Scientist: The target is a cytochrome b5 heme-binding domain-containing protein from Ostreococcus.

Its sequence: MATRDGDGDAATTFTPATLRALVERSNGALCAFACDGVVFDATLGKDFYGVGGPYAALNGRDATRALATMKINVSDADEALGARGLTEEELKTLGEWRAKFESKYPRLGTFERRGEGN

The starting minibinder: DEIEDLEEQVKIAEKQLKPFKKLKEDGDEGAEEKLEIAYDEVEDFLEFLMKKFKKFMAKLASSSKPGRHARYHRLEKAYRKLLKLIEEFEKER

The predicted pose of the binder on its target:
């Protein structure tokens, strides 16, 4: 498994804790959330994702389940499921959301939950 | 309750219009990029929400369970509110 020379790899793997810390440390300067394993920089949309915005509950969090189900205030337990157990229709909705975010927000890195691997 | 969820989602759609209108009034350098993002955010949410309403209304309309008339009326009221929000959004484009 070779890495490319000169790639300038800035890919960062976020966990729930590190994503939350990144947003909190910014003191409102950064909005970011995870969707389907990708962390997006949503700062251009901070009127929606920032304090007082309609999507503020998603800031600093894994929004996968909320977006797939169109429910902004999912429980922490449901959020931790990510995409697990979603219906085919919910997965299609999630994929459409991810594609829309890829078209308008920069990618900051990837997202995974600690302890899920071998 | 699925109707309560949809009603709440209409409230979220209503809240989206405030930051959108504010961005239109700003006129600051860089505001145009934020406004383009805001158009996309509002349009995307309204599109997904409209699909959910139409699907659930069709499901209720085809059901023979008791109490469906009252539930359909409640859902239709929320749907009419959504249609007014869409009209307001289109007027602001």
């Amino acid at each position: 498994m070779a890495t490319r020379d000169g790639d300038g790899d800035a890919a960062t793997t976020f966990t729930p804790a590190t994503l939350r810390a990144l947003v909190e440390r910014s003191n409102g300067a950064l909005c970011a959330f995870a969707c389907d394993g990708v962390v997006f920089d949503a700062t251009l949309g901070k009127d929606f994702y920032g304090v007082g915005g309609p999507y503020a509950a998603l800031n600093g969090r894994d929004a996968t389940r909320a977006l797939a189900t169109m429910k902004i205030n999912v429980s922490d337990a449901d959020e931790a499921l990510g995409a697990r157990g979603l219906t085919e229709e919910e997965l299609k909705t999630l994929g459409e959301w991810r594609a829309k975010f890829e078209s308008k927000y920069p990618r900051l890195g990837t997202f995974e939950r600690r302890g899920e691997g071998n | 309750d699925e109707i309560e969820d949809l009603e709440e989602q209409v409230k979220i759609a209503e809240k989206q219009l405030k930051p959108f209108k504010k961005l239109k009034e700003d006129g600051d350098e860089g505001a145009e990029e934020k406004l383009e993002i805001a158009y996309d955010e509002v349009e995307d949410f309204l599109e997904f929400l409209m699909k959910k309403f139409k699907k659930f209304m069709a499901k209720l309309a085809s059901s023979s369970k008791p109490g469906r008339h009252a539930r359909y009326h409640r859902l239709e009221k929320a749907y009419r509110k959504l249609l007014k929000l869409i009209e307001e959004f289109e007027k602001e484009r």

Colleague: Every structure and outcome here is predicted by computation, and none is measured.

Scientist: The first step is K34→P + D44→E, both in the binder's second helix. K34 grazes target L44, while D44 rests against target W97 and forms salt bridges with K100 and K104. What happens?

Colleague: It scores far below the start, which remains the parent. The model cannot place this binder with confidence. Proline lacks the backbone NH that a helix uses for hydrogen bonding, so it is the likelier culprit, though the mutations are not tested separately.

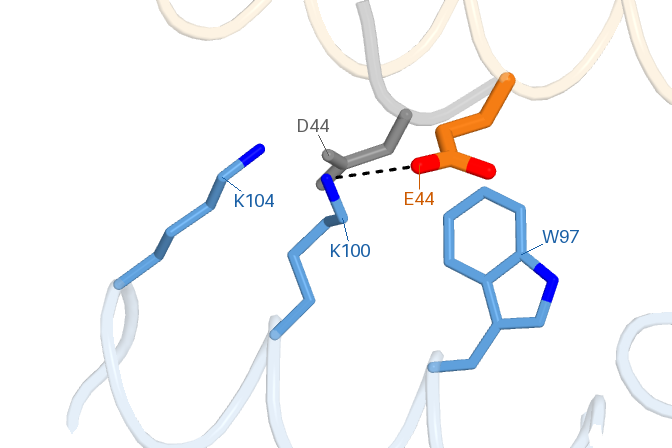
Binder D44→E near target W97, K100 and K104, with the old side chain gray, the new one orange and target residues blue. Each close-up shows one of several predicted models, with close polar atoms joined by dashes; the text counts only contacts that most of the models share.

Scientist: What about D5→Y + F48→T? In the first helix, binder D5 pairs with target K71. In the second, binder F48 lies against target M70, E96, W97 and K100.

Colleague: That is a predicted loss. Y5 gives up the salt bridge but hydrogen-bonds to the backbone of target T69 and M70, while T48 reaches only M70. Either the missing charge pair or the reduced packing could be responsible.

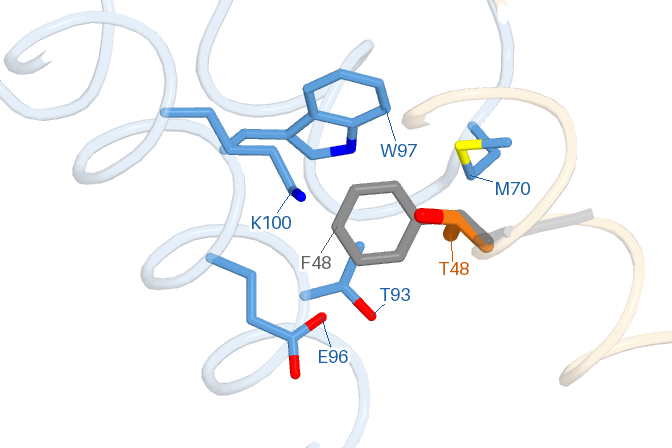
Binder F48→T beside target M70, E96, W97 and K100.

Scientist: And F48→I alone, replacing the same ring in that patch?

Colleague: It ranks better and becomes the parent. I48 keeps contact with target M70, W97 and K100. Binder E47 and K51 gain salt bridges to target K100 and E96, respectively, although some packing elsewhere on K104 and W97 goes. A compact hydrophobic residue may cover the patch while letting its charged neighbors approach.

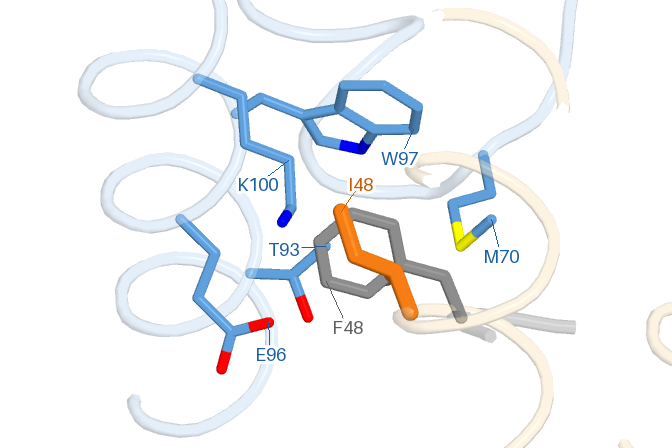
Binder F48→I beside target M70, E96, W97 and K100.

Scientist: Binder P19, in the first helix, sits against target D47 and F48. How does P19→T fare?

Colleague: It is a predicted gain and is carried forward. T19 touches the same residues, binder K34 now pairs with target D47, and binder I37 and D40 return to target K104. Removing a proline plausibly relaxes the helix and helps both helices settle.

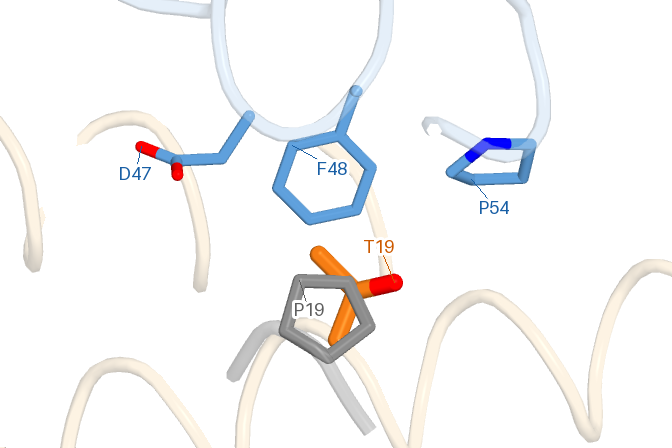
Binder P19→T with target D47, F48 and P54.

Scientist: S62→K changes a residue far along the second helix, with no lasting target contact. Does it matter?

Colleague: The ranking is about the same, so the parent stays. The lysine finds no steady partner either.

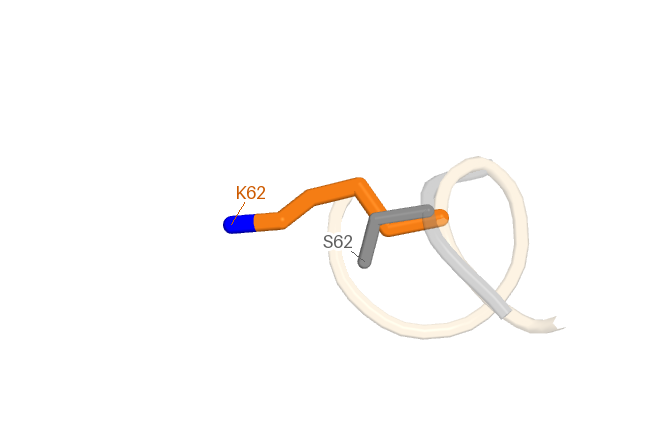
Binder S62→K, with no target residue near enough to draw.

Scientist: Binder L49, also in the second helix, only brushes target M70. What does L49→G do?

Colleague: The design is much less likely to bind, by the model. G49 still brushes M70, but binder Q9 loses its hydrogen bonds to the backbone of target T69 and M70, and binder D40 leaves target K104. Glycine is flexible and has no side chain to pack, so it may loosen the helices that position those residues.

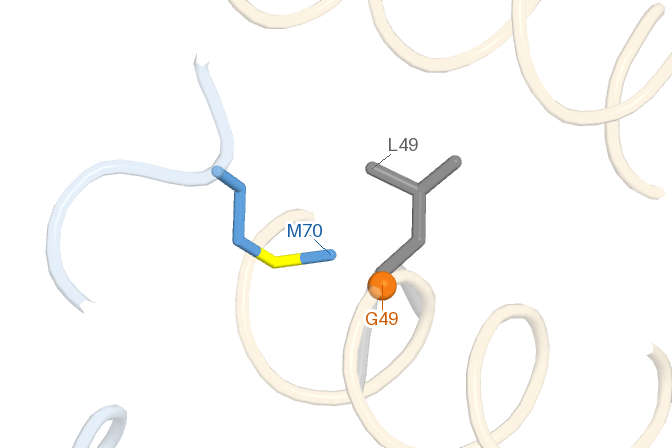
Binder L49→G next to target M70.

Scientist: How about K15→S, where the first-helix lysine leans on target P54?

Colleague: It scores level with the parent and is not kept. Serine hardly reaches P54, and binder D5 loses its packing against target K71. Neither contact seems decisive here.

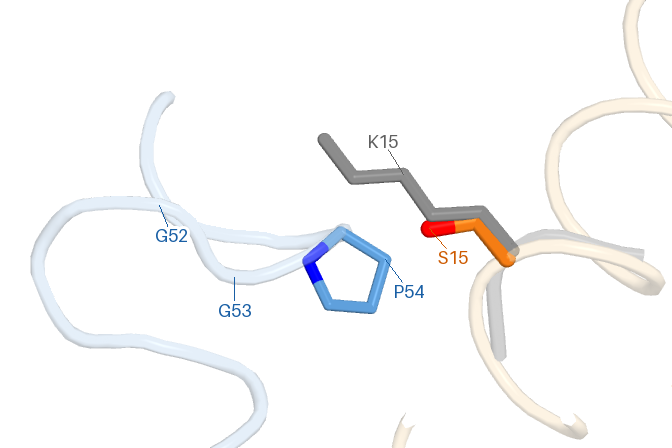
Binder K15→S by target G52, G53 and P54.

Scientist: Take A38→P + K51→L, in the second helix. A38 sits against the target's F48, and K51 has that salt bridge to target E96.

Colleague: A large predicted loss follows, and no reliable bound arrangement emerges. A mid-helix proline probably distorts the surface facing the target's F48, though removing the charge at binder position 51 may contribute.

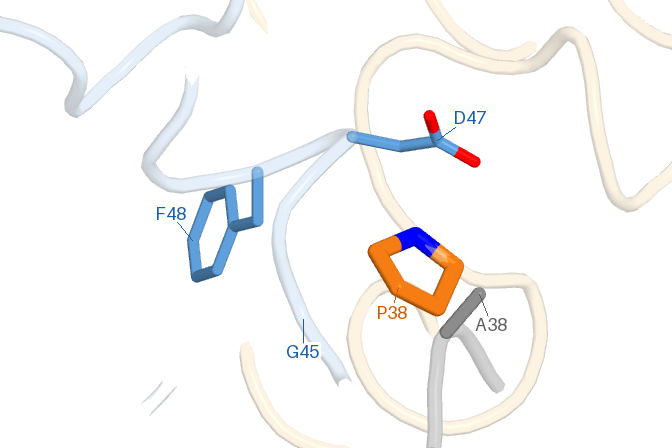
Binder A38→P near target G45, D47 and F48.

Scientist: Binder Q9, in the first helix, touches target M70 and hydrogen-bonds to the backbone there and at T69. What comes of Q9→T?

Colleague: Little changes in the ranking, and the parent stands. T9 drops the bond to T69 but keeps its hold on M70. Binder L49 gains packing on M70, while binder E41 loses packing on target K104. A shorter polar residue appears sufficient beside this loop.

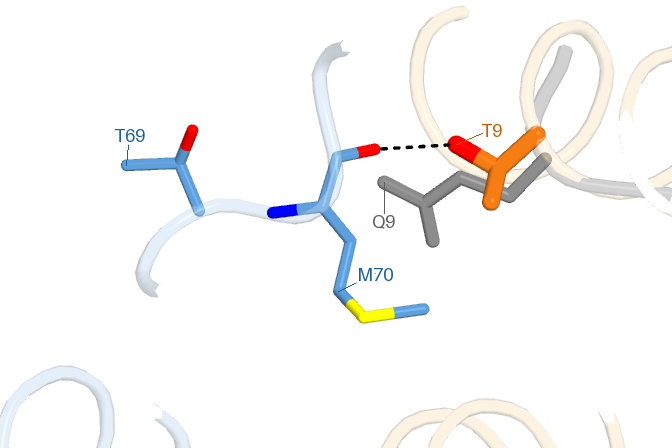
Binder Q9→T with target T69 and M70.

Scientist: Binder K52 meets target M70 from the second helix. And K52→Y?

Colleague: It roughly ties with the parent and is not adopted. Tyrosine also lies against M70, as binder L49 now does, but hydrogen bonds from binder Q9 to target T69 and from binder Q16 to target Y55 disappear. The gains and losses may cancel.

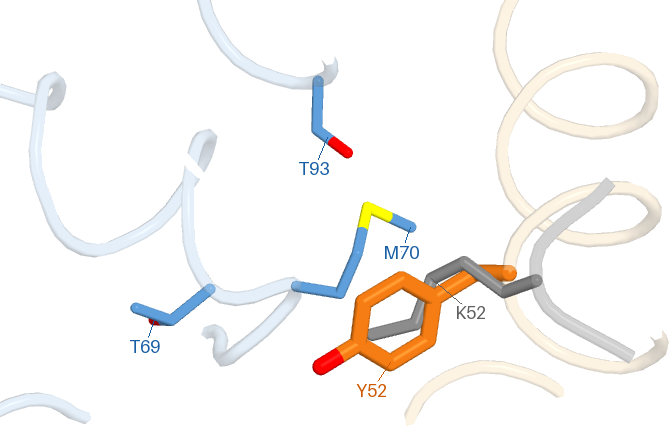
Binder K52→Y among target T69, M70 and T93.

Scientist: What of F20→L + V42→K? Binder F20 skims the target's F48 from the first helix, and V42 presses on it from the second.

Colleague: That step ranks far worse. L20 has no steady target contact, K42 scarcely meets the ring, and binder T19 loses it too. Putting a charge into this hydrophobic cluster is probably costly, but shrinking F20 could also weaken the packing.

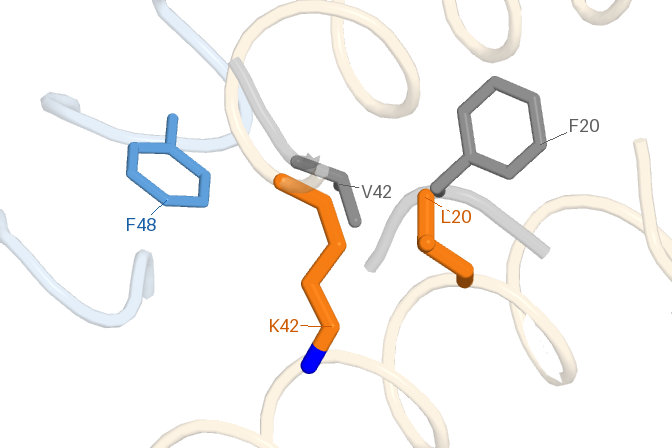
Binder V42→K and F20→L around target F48.

Scientist: Then K15→I + E47→D? Binder K15 contacts target P54, and binder E47 pairs with target K100.

Colleague: There is no clear predicted change, so neither is kept. Both replacements preserve those contacts, which suggests some freedom in side-chain shape at these positions.

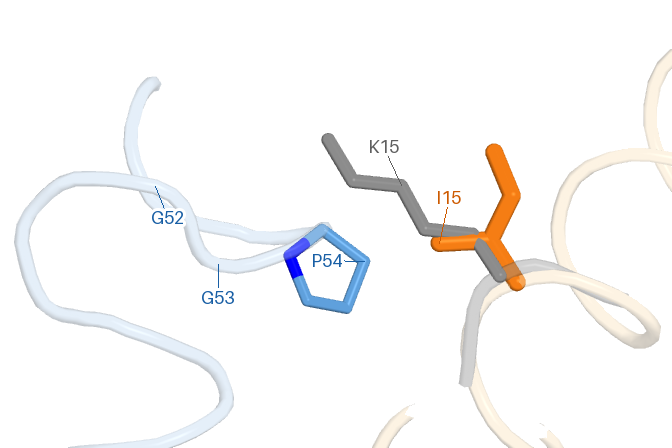
Binder K15→I by target G52, G53 and P54.

Scientist: D5→M + L49→Q replaces the binder's salt-bridge partner for target K71 and the leucine at the edge of target M70. How does it compare?

Colleague: It scores below the parent. M5 moves onto M70, and Q49 lightly touches M70 and W97. Binder K52 gains polar contacts with target E89 and T93, but hydrogen bonds to target T69 and Y55 go. The cost may come from the lost K71 pairing, a polar residue at position 49, or both.

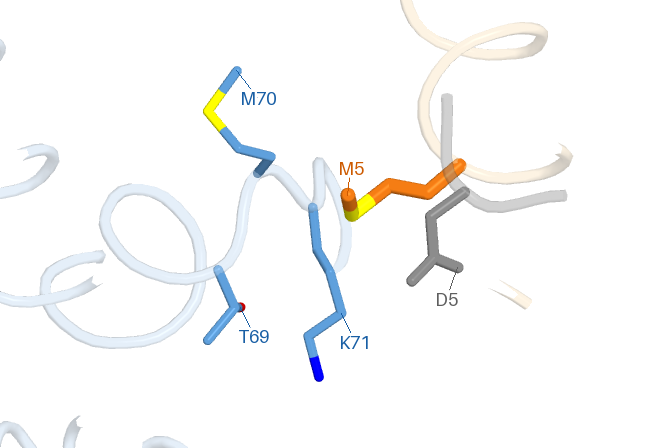
Binder D5→M near target T69, M70 and K71.

Scientist: And L49→Y by itself, at that same light contact with target M70?

Colleague: The predicted loss is large. Y49 packs against M70, yet binder Q9 loses its bond to target T69, and binder I37 and D40 come off target K104. With the glycine and glutamine variants also ranking worse, I infer that leucine's size and hydrophobicity help hold the binder in shape.

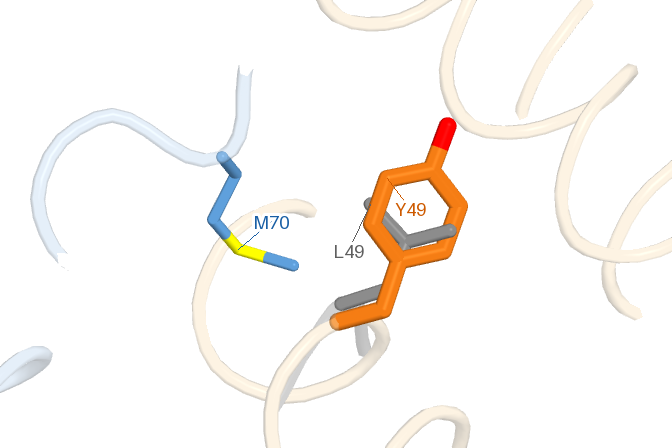
Binder L49→Y next to target M70.

Scientist: Consider Q9→N + Q16→A in the first helix. Q9 bonds to the backbone of target T69 and M70. Q16 lies against target F48, P54 and Y55, and hydrogen-bonds to Y55.

Colleague: This design is more likely to bind, by the model, and becomes the parent. N9 keeps the M70 bond, and A16 keeps the packing without the hydrogen bond. Binder I12 picks up target Y55, binder K15 bonds to the backbone of target G52, and the backbone of binder E41 bonds to Y55. Alanine may let the helices sit closer to the aromatic patch, but neither mutation can be credited alone.

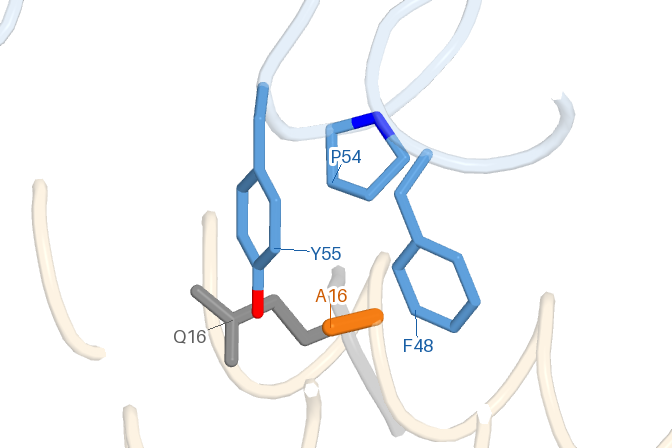
Binder Q16→A against target F48, P54 and Y55.

Scientist: A31→E + S64→N alters binder loop residues that make no regular contact with the target. What is the result?

Colleague: It ranks alongside the parent, which stays. Neither new residue engages the target.

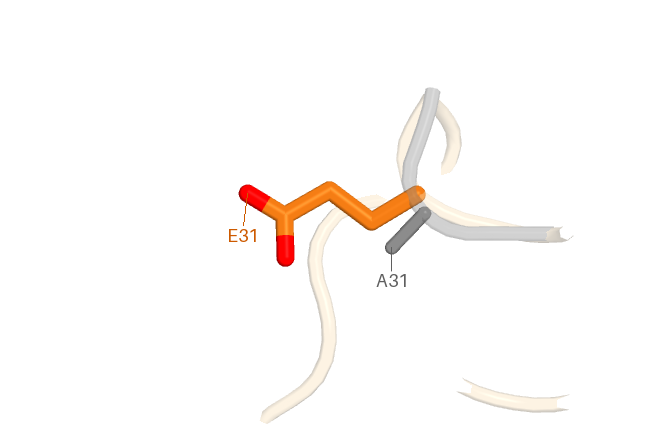
Binder A31→E, with no target residue within drawing range.

Scientist: What about E33→D + E41→K in the second helix? E33 touches target L44. E41 sits among target F48, Y49, Y55 and Y105, with side-chain hydrogen bonds to Y49 and Y105 and a salt bridge to K104.

Colleague: It ranks worse. D33 no longer holds L44, and binder I37 slips off K104 and Y105. K41 keeps a bond to Y105 but loses Y49 and puts a positive charge beside K104. Repulsion is a likely cause, though the shorter D33 may share the blame.

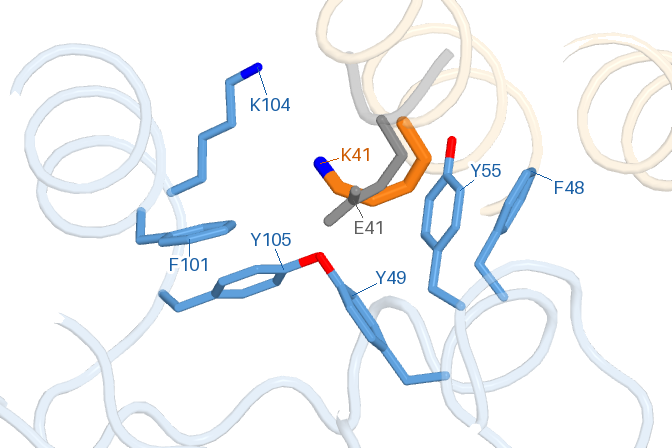
Binder E41→K among target F48, Y49, Y55, F101, K104 and Y105.

Scientist: Which design comes out best overall?

Colleague: The one carrying Q9→N + Q16→A + P19→T + F48→I. It scores far above the start, and its interface is predicted with confidence.

Its sequence: DEIEDLEENVKIAEKALKTFKKLKEDGDEGAEEKLEIAYDEVEDFLEILMKKFKKFMAKLASSSKPGRHARYHRLEKAYRKLLKLIEEFEKER

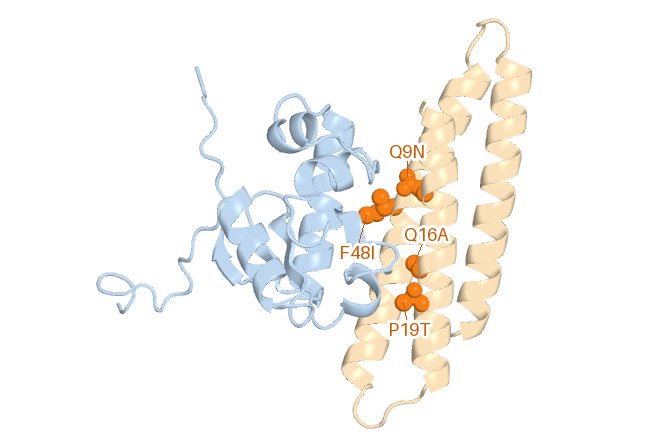
The final complex, with the target pale blue, the binder pale orange and side chains that differ from the start as orange spheres.

Scientist: So what does this target want from a binder?

Colleague: The predictions favor two helices presenting mostly compact side chains to the target's hydrophobic patches. Binder I12, A16, T19, A38 and V42 cover the region of target F48, P54 and Y55. Binder F45 and I48 cover target M70 and W97, with leucine preferred at position 49 and a hydrogen-bonding residue at position 9 for the M70 backbone.

Around those patches, they favor complementary charges. Acidic binder residues at 41, 44 and 47 face target K100 and K104, with E41 also bonding to Y49 and Y105. Binder D5 meets target K71, and binder lysines at 34, 51 and 55 meet target D47, E96 and E89. Binder positions 15, 31, 52, 62 and 64 tolerate the substitutions tried.

The model argues against proline within the helices and against glycine or tyrosine at binder position 49. Lysine at 41 or 42 and threonine at 48 also look worth avoiding, though that evidence comes only from paired mutations.